Binder variants against ribosome-binding factor A

The target is ribosome-binding factor A from Verrucomicrobiota.

Target sequence: MSNRNIRVSELLKREISEILHTRYQKESVTVTITGVDVSPDHSQATVFYSFLADQTDLWGTQRFLDQVSGKIRHEVGKRIVLKRIPALRFEFDEALSQGYRINDIIDSLELADDQRED

Starting binder sequence: SKRERYRRFLEAIGRRLDRKIDEAIARGDAEKLVRYFELYLEAAYLYGKYVAGGSPEAIINSPLGIRARELAARVARALQ

Computed backbone of the complex, before any changes:
């Protein structure tokens, strides 16, 4: 991956995350953008996401993101100057989501130790 | 890359859990020991699936898969 693709990926991650959490706040309250991979020709970008909290409706979230991907792409085009704005495809990031869950459980177990009365 | 990000992330989780298992053994905290070992197995599975190629052989022969088997023996001994 070239340095330019890395910079475009980081820029897209920031802007997509902001658009989700300002324009689609209620629908995306638990959604975190974890990364963006841009194709070499900048025609497509895969936007990875996970959940901050337990989420039981992965299918519904995926469907929502698919439905608004074009609108999000359009908003990205208004916010940043790129030669080509990629088409967006959202994909759930299972490994990162489950890794965050593991860390949260460890944190909870450590906190319980600190608060034990005995 | 995505794979490299997962590798670093899951290895860090593995190291954290390894330390927690050591602490639980030293304290004789069987409840925490079992809980942390279960989490290690989950981390090892994720590593095998998303970093090591996803085959059963890749999962069991991955660094976390190998360590999980070593930890299983330690946990079993500590719970006796």
């Amino acid at each position: 991956m070239s340095n330019r693709n890395i910079r475009v990926s980081e820029l897209l991650k920031r802007e997509i995350s902001e658009i989700l959490h300002t324009r689609y706040q209620k629908e995306s309250v638990t959604v975190t953008i974890t990364g963006v991979d841009v194709s070499p020709d900048h025609s497509q970008a895969t936007v990875f996401y996970s959940f901050l909290a337990d989420q039981t409706d992965l299918w519904g979230t995926q469907r929502f993101l698919d439905q608004v991907s074009g609108k999000i792409r359009h908003e990205v085009g208004k916010r940043i100057v790129l030669k080509r704005i990629p088409a967006l495809r959202f994909e759930f990031d299972e490994a990162l989501s489950q890794g965050y869950r593991i860390n949260d459980i460890i944190d909870s177990l450590e906190l319980a130790d600190d608060q034990r009365e005995d | 890359s995505k794979r490299e990000r997962y590798r670093r992330f899951l290895e860090a989780i593995g190291r954290r859990l390894d330390r927690k298992i050591d602490e639980a053994i030293a304290r004789g905290d069987a409840e925490k020991l079992v809980r942390y070992f279960e989490l290690y197995l989950e981390a090892a599975y994720l590593y095998g699936k998303y970093v090591a190629g996803g085959s059963p052989e890749a999962i069991i022969n991955s660094p976390l898969g190998i360590r999980a088997r070593e930890l299983a023996a330690r946990v079993a001994r500590a719970l006796q």

All structures and binding effects described here are computed, and none has been measured.

The first step swaps Tyr50 to Asn in the binder's second helix, and predicted affinity is about unchanged. Tyr50 hydrogen bonds to target Glu94 and rests against both Glu94 and Ala95. Asn keeps only the Ala95 contact, and the salt bridge from binder Lys49 to Glu94 also goes, which suggests that engaging Glu94 adds little. The starting design remains the baseline, the best design so far, on which each new swap is made.

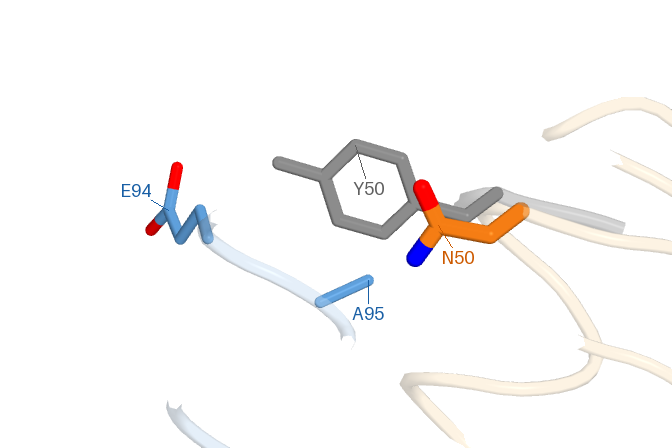
Tyr50 to Asn, with the old side chain in gray, the new one in orange, and target Glu94 and Ala95 in blue. The close-ups each come from a single predicted structure, whose polar contacts are dashed; the text goes by what most predictions agree on, which may be fewer bonds.

With Leu17 to Met, in the binder's first helix, predicted affinity falls. Both side chains lie against target Ile106, so the contacts do not explain the drop. One possibility is that the flexible, unbranched Met costs more to hold in place than Leu. The baseline keeps Leu17.

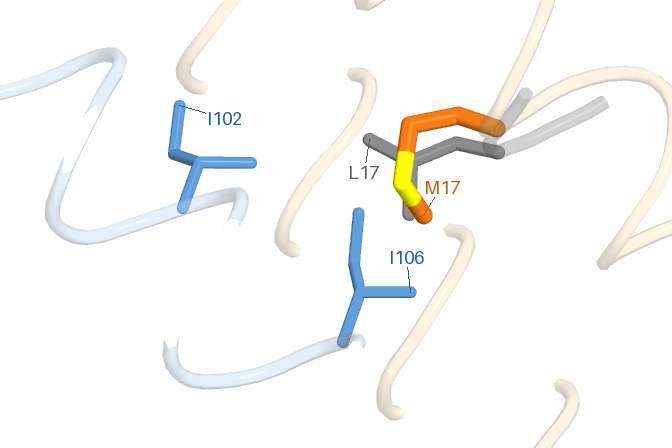
Leu17 to Met, shown with target Ile102 and Ile106.

Swapping Phe37 to Tyr in the binder's second helix leaves the ranking about where it is. Neither ring makes a lasting contact with the target, so the added hydroxyl has no evident partner there. The swap is not kept.

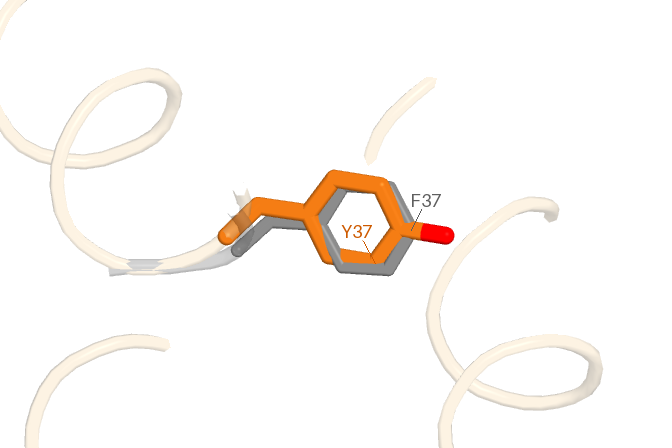
Phe37 to Tyr, with no target residue near enough to draw.

Binder Lys32 to Arg ranks about level with the baseline. From the second helix, Lys32 hydrogen bonds to the backbone of target Leu109 and lies against Asp113, forming a salt bridge with it. Arg preserves the bridge and touches Leu109 without the hydrogen bond, while bringing its positive charge near target Arg116. Either basic side chain appears to serve beside Asp113, and Lys stays.

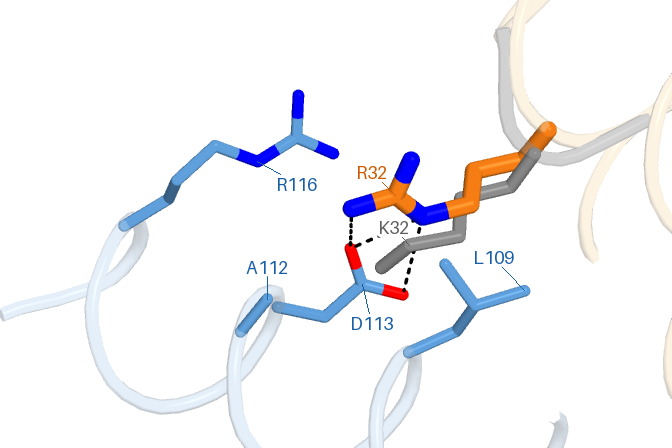
Lys32 to Arg among target Leu109, Ala112, Asp113 and Arg116.

Changing binder Tyr50 to Glu has little effect on predicted affinity. Like Asn, Glu touches target Ala95 but gives up the ring's contacts with Glu94, and binder Lys49 again loses its salt bridge. Two different replacements shed the same interactions at no clear cost, which strengthens the inference that target Glu94 is a dispensable partner. Tyr50 remains.

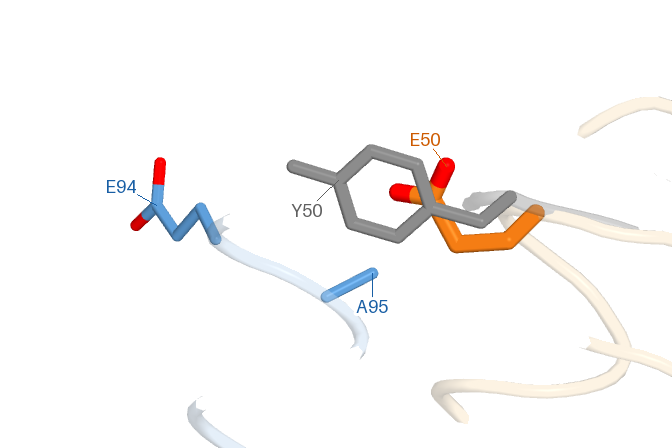
Tyr50 to Glu beside target Glu94 and Ala95.

When Ile13 is swapped to Lys in the binder's first helix, predicted affinity decreases sharply. Ile13 sits against target Gly99 and Asn103, where glycine's lack of a side chain lets a neighboring helix come close. The Lys variant cannot be placed reliably on the target, so its contacts are unknown. A likely reason for the loss is that a long, charged side chain fits this close approach poorly and would have to shed its water there. The baseline retains Ile13.

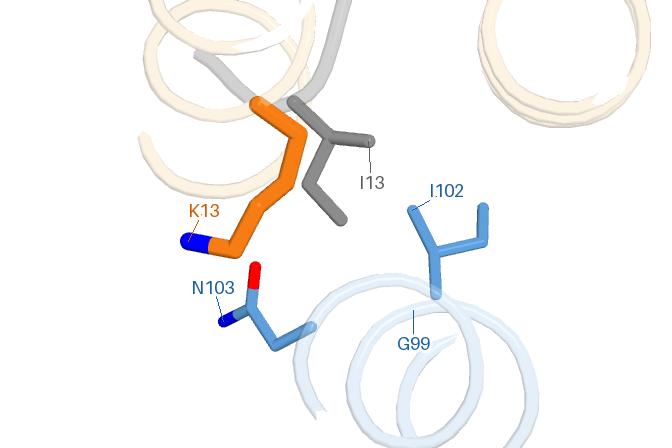
Ile13 to Lys, shown with target Gly99, Ile102 and Asn103.

Arg27 to Glu reverses a charge on the binder's first helix, and predicted affinity holds about steady. A salt bridge with target Asp113 gives way to two negative charges near each other. That would ordinarily be unfavorable, so the pair may be exposed enough for water to screen it. The swap is set aside.

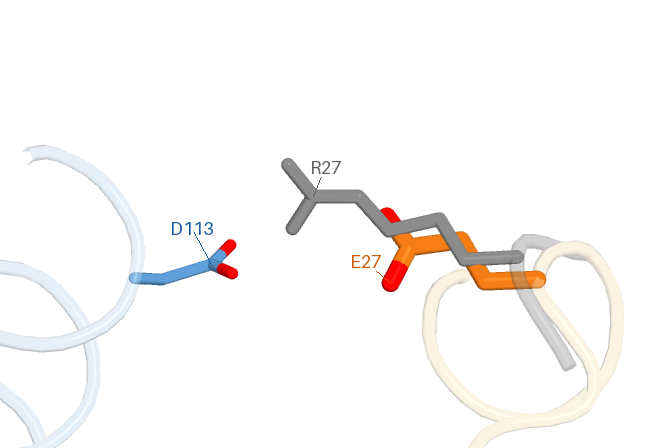
Arg27 to Glu next to target Asp113.

With Lys2 to Gln, at the start of the binder's first helix, predicted affinity rises. Gln keeps the contact that Lys makes with Phe48, on a target strand, and adds a hydrogen bond to Asp93, in a target loop. The shorter, neutral amide may be better placed for this polar contact. The gain comes even though binder Lys32 loses its hydrogen bond to the backbone of target Leu109 in this model. Gln2 is carried forward in the new baseline.

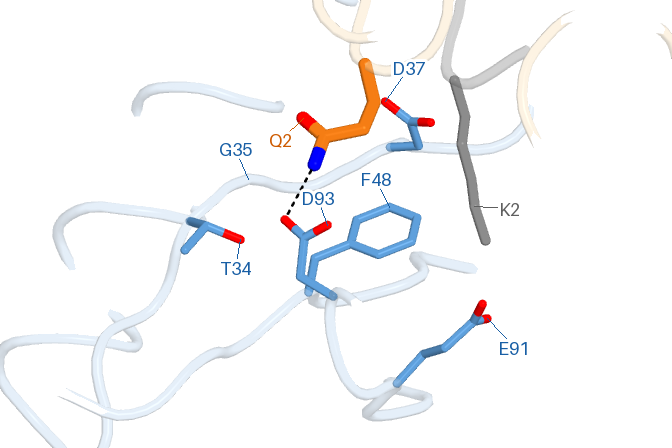
Lys2 to Gln among target Thr34, Gly35, Asp37, Phe48, Glu91 and Asp93.

Tyr36 to Ser, in the binder's second helix, ranks much the same as this baseline. The ring leans on target Leu109, which the small Ser hardly reaches. Like charges also draw together elsewhere, binder Glu23 with target Asp113 and binder Arg35 with target Arg101. Since all this is tolerated, the ring's packing seems to contribute little. Tyr36 stays.

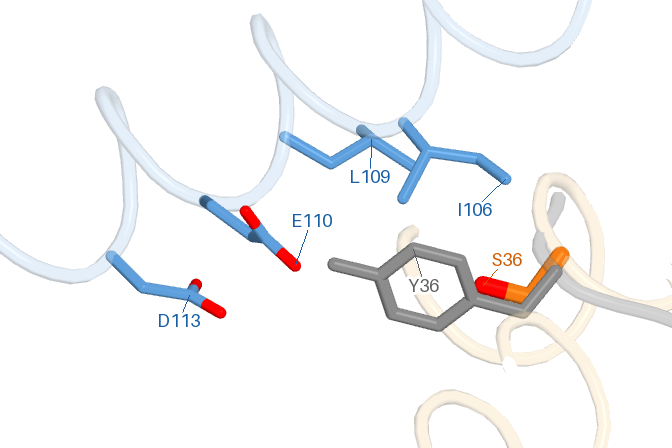
Tyr36 to Ser, shown with target Ile106, Leu109, Glu110 and Asp113.

Predicted affinity scarcely moves on swapping Phe9 to Leu in the binder's first helix. Phe spans target Leu96, Gly99 and Tyr100, whereas Leu reaches only Leu96. A hydrophobic contact with Leu96 may be enough here, although no variant removes it to test the idea. The baseline keeps Phe9.

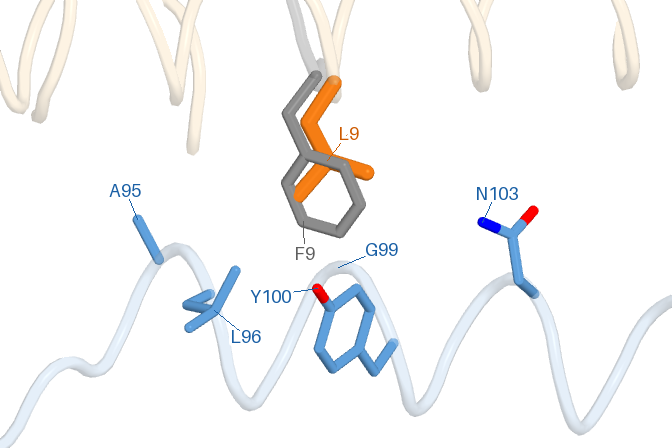
Phe9 to Leu with target Ala95, Leu96, Gly99, Tyr100 and Asn103.

The next step swaps Tyr6 to Arg in the binder's first helix, and predicted affinity increases. Tyr lies against target Asp93 and Ala95 and hydrogen bonds to Asp93. Arg covers the same residues but meets the carboxylate with a salt bridge. Nearby, binder Gln2 gains a hydrogen bond to target Thr34, and binder Arg5 settles against target Gly35 and hydrogen bonds to the backbone of Val36. The bridge from binder Lys49 to target Glu94 is lost. The benefit plausibly comes from the charge pairing together with a closer fit along the target strand. Arg6 joins Gln2 in the baseline.

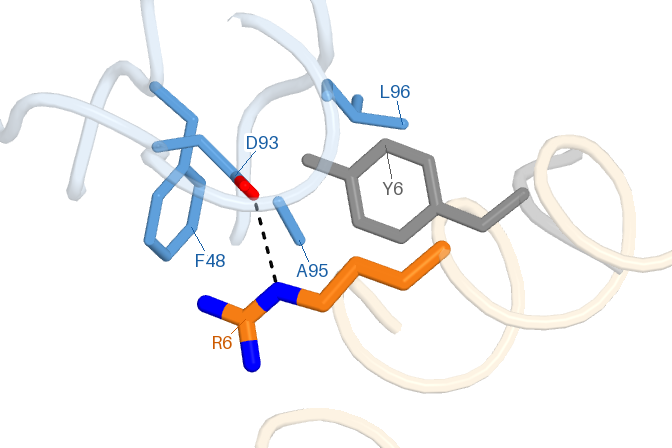
Tyr6 to Arg among target Phe48, Asp93, Ala95 and Leu96.

Trimming binder Arg8 to Ala makes no clear difference to the ranking. This first-helix position has no consistent contact with the target in either form, so its length and charge appear unimportant to the interface. Arg8 is retained.

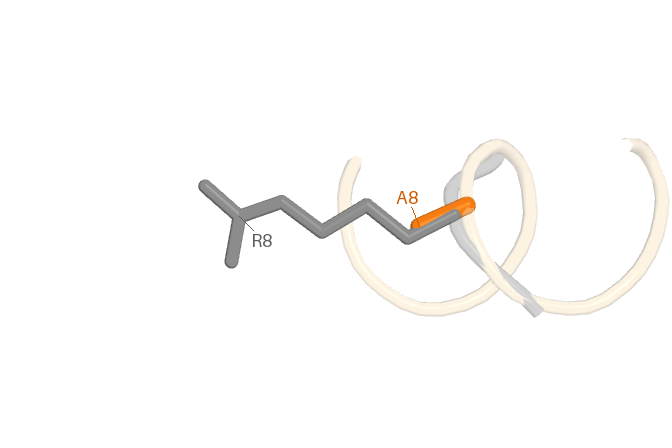
Arg8 to Ala, with no target residue close enough to show.

Glu11 to Ser, on the same binder helix, leaves predicted affinity essentially as it is. Neither residue engages the target steadily, and removing a negative charge here seems to matter as little as removing the positive one at position 8. The baseline is unchanged.

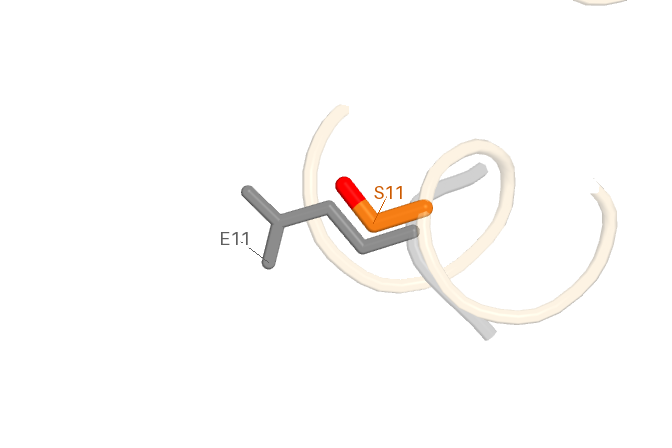
Glu11 to Ser, with no target residue within drawing range.

Binder Arg6 to Phe ranks far worse than the baseline. Phe rests on target Ala95 and Leu96 and no longer contacts Asp93. The hydrogen bonds from binder Gln2 to target Thr34 and from binder Arg5 to the target Val36 backbone disappear, as does a distant salt bridge between binder Arg27 and target Glu117. Tyr can offer Asp93 a hydroxyl and Arg a positive charge, but Phe has neither, so the three variants together suggest that this site calls for a polar partner, preferably a basic one. Arg6 stays.

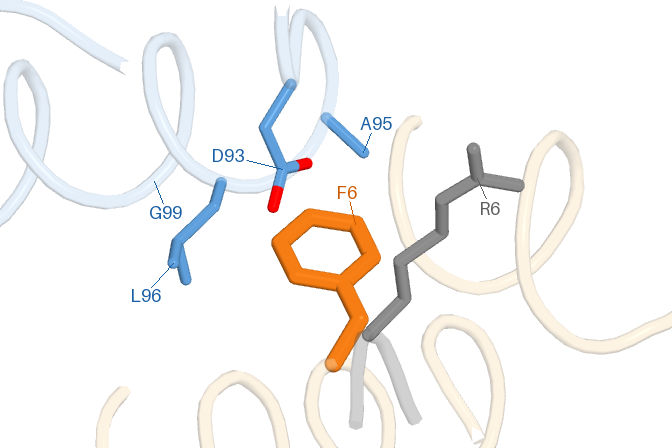
Arg6 to Phe, shown with target Asp93, Ala95, Leu96 and Gly99.

For binder Leu17 to Ile, predicted affinity is about the same. Ile maintains the contact with target Ile106. Binder Arg16 gains a hydrogen bond to the backbone of target Asn103 and loses its salt bridge to Glu110, which now hydrogen bonds to binder Tyr36 and has the like charge of binder Glu23 nearby. The bridge from binder Arg27 to target Glu117 also goes. With Ile tolerated and Met worse on the earlier baseline, this position may prefer a branched aliphatic side chain. Leu17 remains.

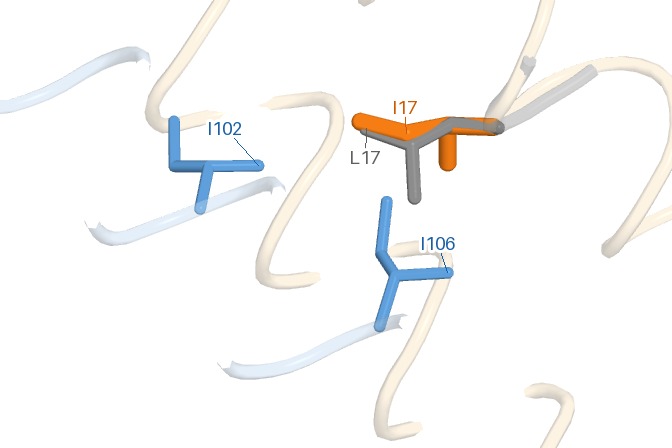
Leu17 to Ile beside target Ile102 and Ile106.

Enlarging Leu39 to Trp in the binder's second helix produces no real shift in predicted affinity. Both residues lie against target Ile102 and Ile105. Around the larger ring, binder Ile13 trades target Asn103 for Ile102, binder Tyr36 hydrogen bonds to target Glu110, and binder Glu23 comes near that same acid. Binder Arg16 and Arg27 lose their respective bridges to target Glu110 and Glu117. The hydrophobic patch seems to accommodate extra bulk without rewarding it, and Leu39 is kept.

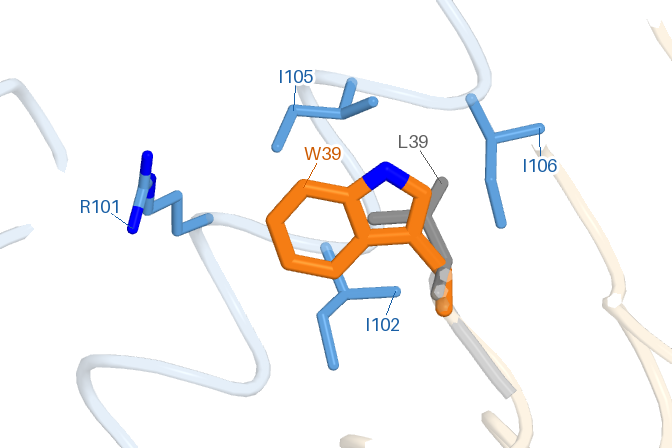
Leu39 to Trp with target Arg101, Ile102, Ile105 and Ile106.

Swapping binder Tyr36 to Leu gives a design that ranks alongside the baseline. Leu takes over the contact with target Leu109. Elsewhere, binder Arg6 reaches target Leu96, binder Arg16 hydrogen bonds to the target Asn103 backbone, and binder Arg27 loses its bridge to target Glu117. As neither Ser nor Leu differs clearly from Tyr, position 36 appears permissive. The swap is not carried forward.

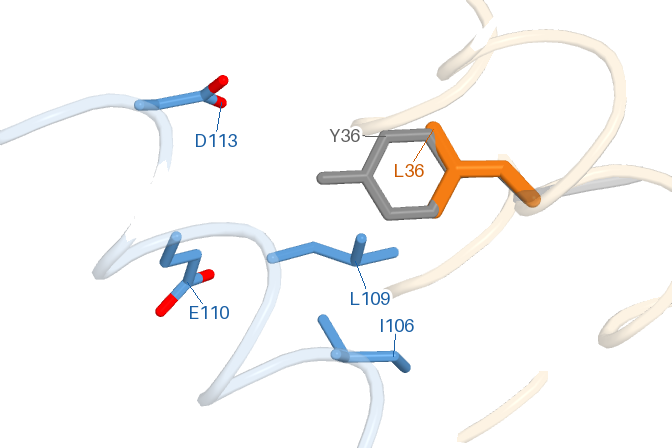
Tyr36 to Leu among target Ile106, Leu109, Glu110 and Asp113.

The best design overall combines Lys2 to Gln with Tyr6 to Arg. It ranks far better than the starting design, and its interface is predicted with confidence.

Final binder sequence: SQRERRRRFLEAIGRRLDRKIDEAIARGDAEKLVRYFELYLEAAYLYGKYVAGGSPEAIINSPLGIRARELAARVARALQ

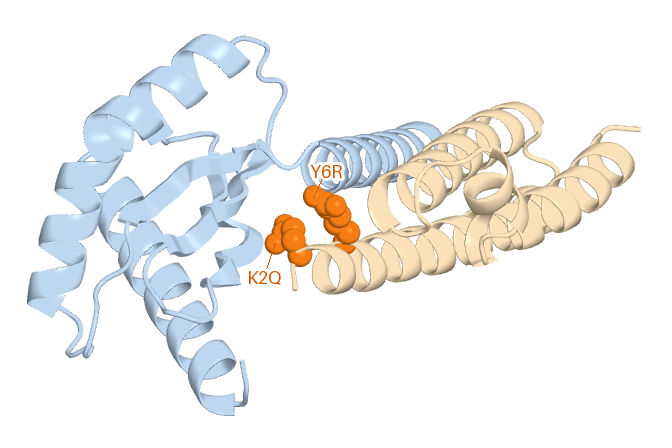
The whole final complex, with the target in pale blue, the binder in pale orange, and the changed side chains Gln2 and Arg6 as orange spheres.

The predictions favor a binder whose first helix makes polar contacts with target Asp93 and the nearby strand, then lays hydrophobic side chains along the target helix from Leu96 to Ile106. At binder position 2 they favor Gln over Lys, with the amide hydrogen bonding to target Asp93 and Thr34. At position 6 they favor Arg, paired with Asp93. Position 13 does far better with Ile than with Lys against target Gly99 and Asn103, and position 17 suits Leu or Ile against target Ile106.

There is more freedom elsewhere. Binder position 9 accepts Phe or Leu and position 39 accepts Leu or Trp, though only hydrophobic residues are tested at either. Position 32 takes Lys or Arg, positions 27, 36 and 50 tolerate quite different chemistry, and the swaps away from the interface at 8, 11 and 37 change little. The choices to avoid, on these predictions, are above all a side chain at position 6 with no polar group for Asp93 and a long, charged one at position 13, followed by Met at position 17.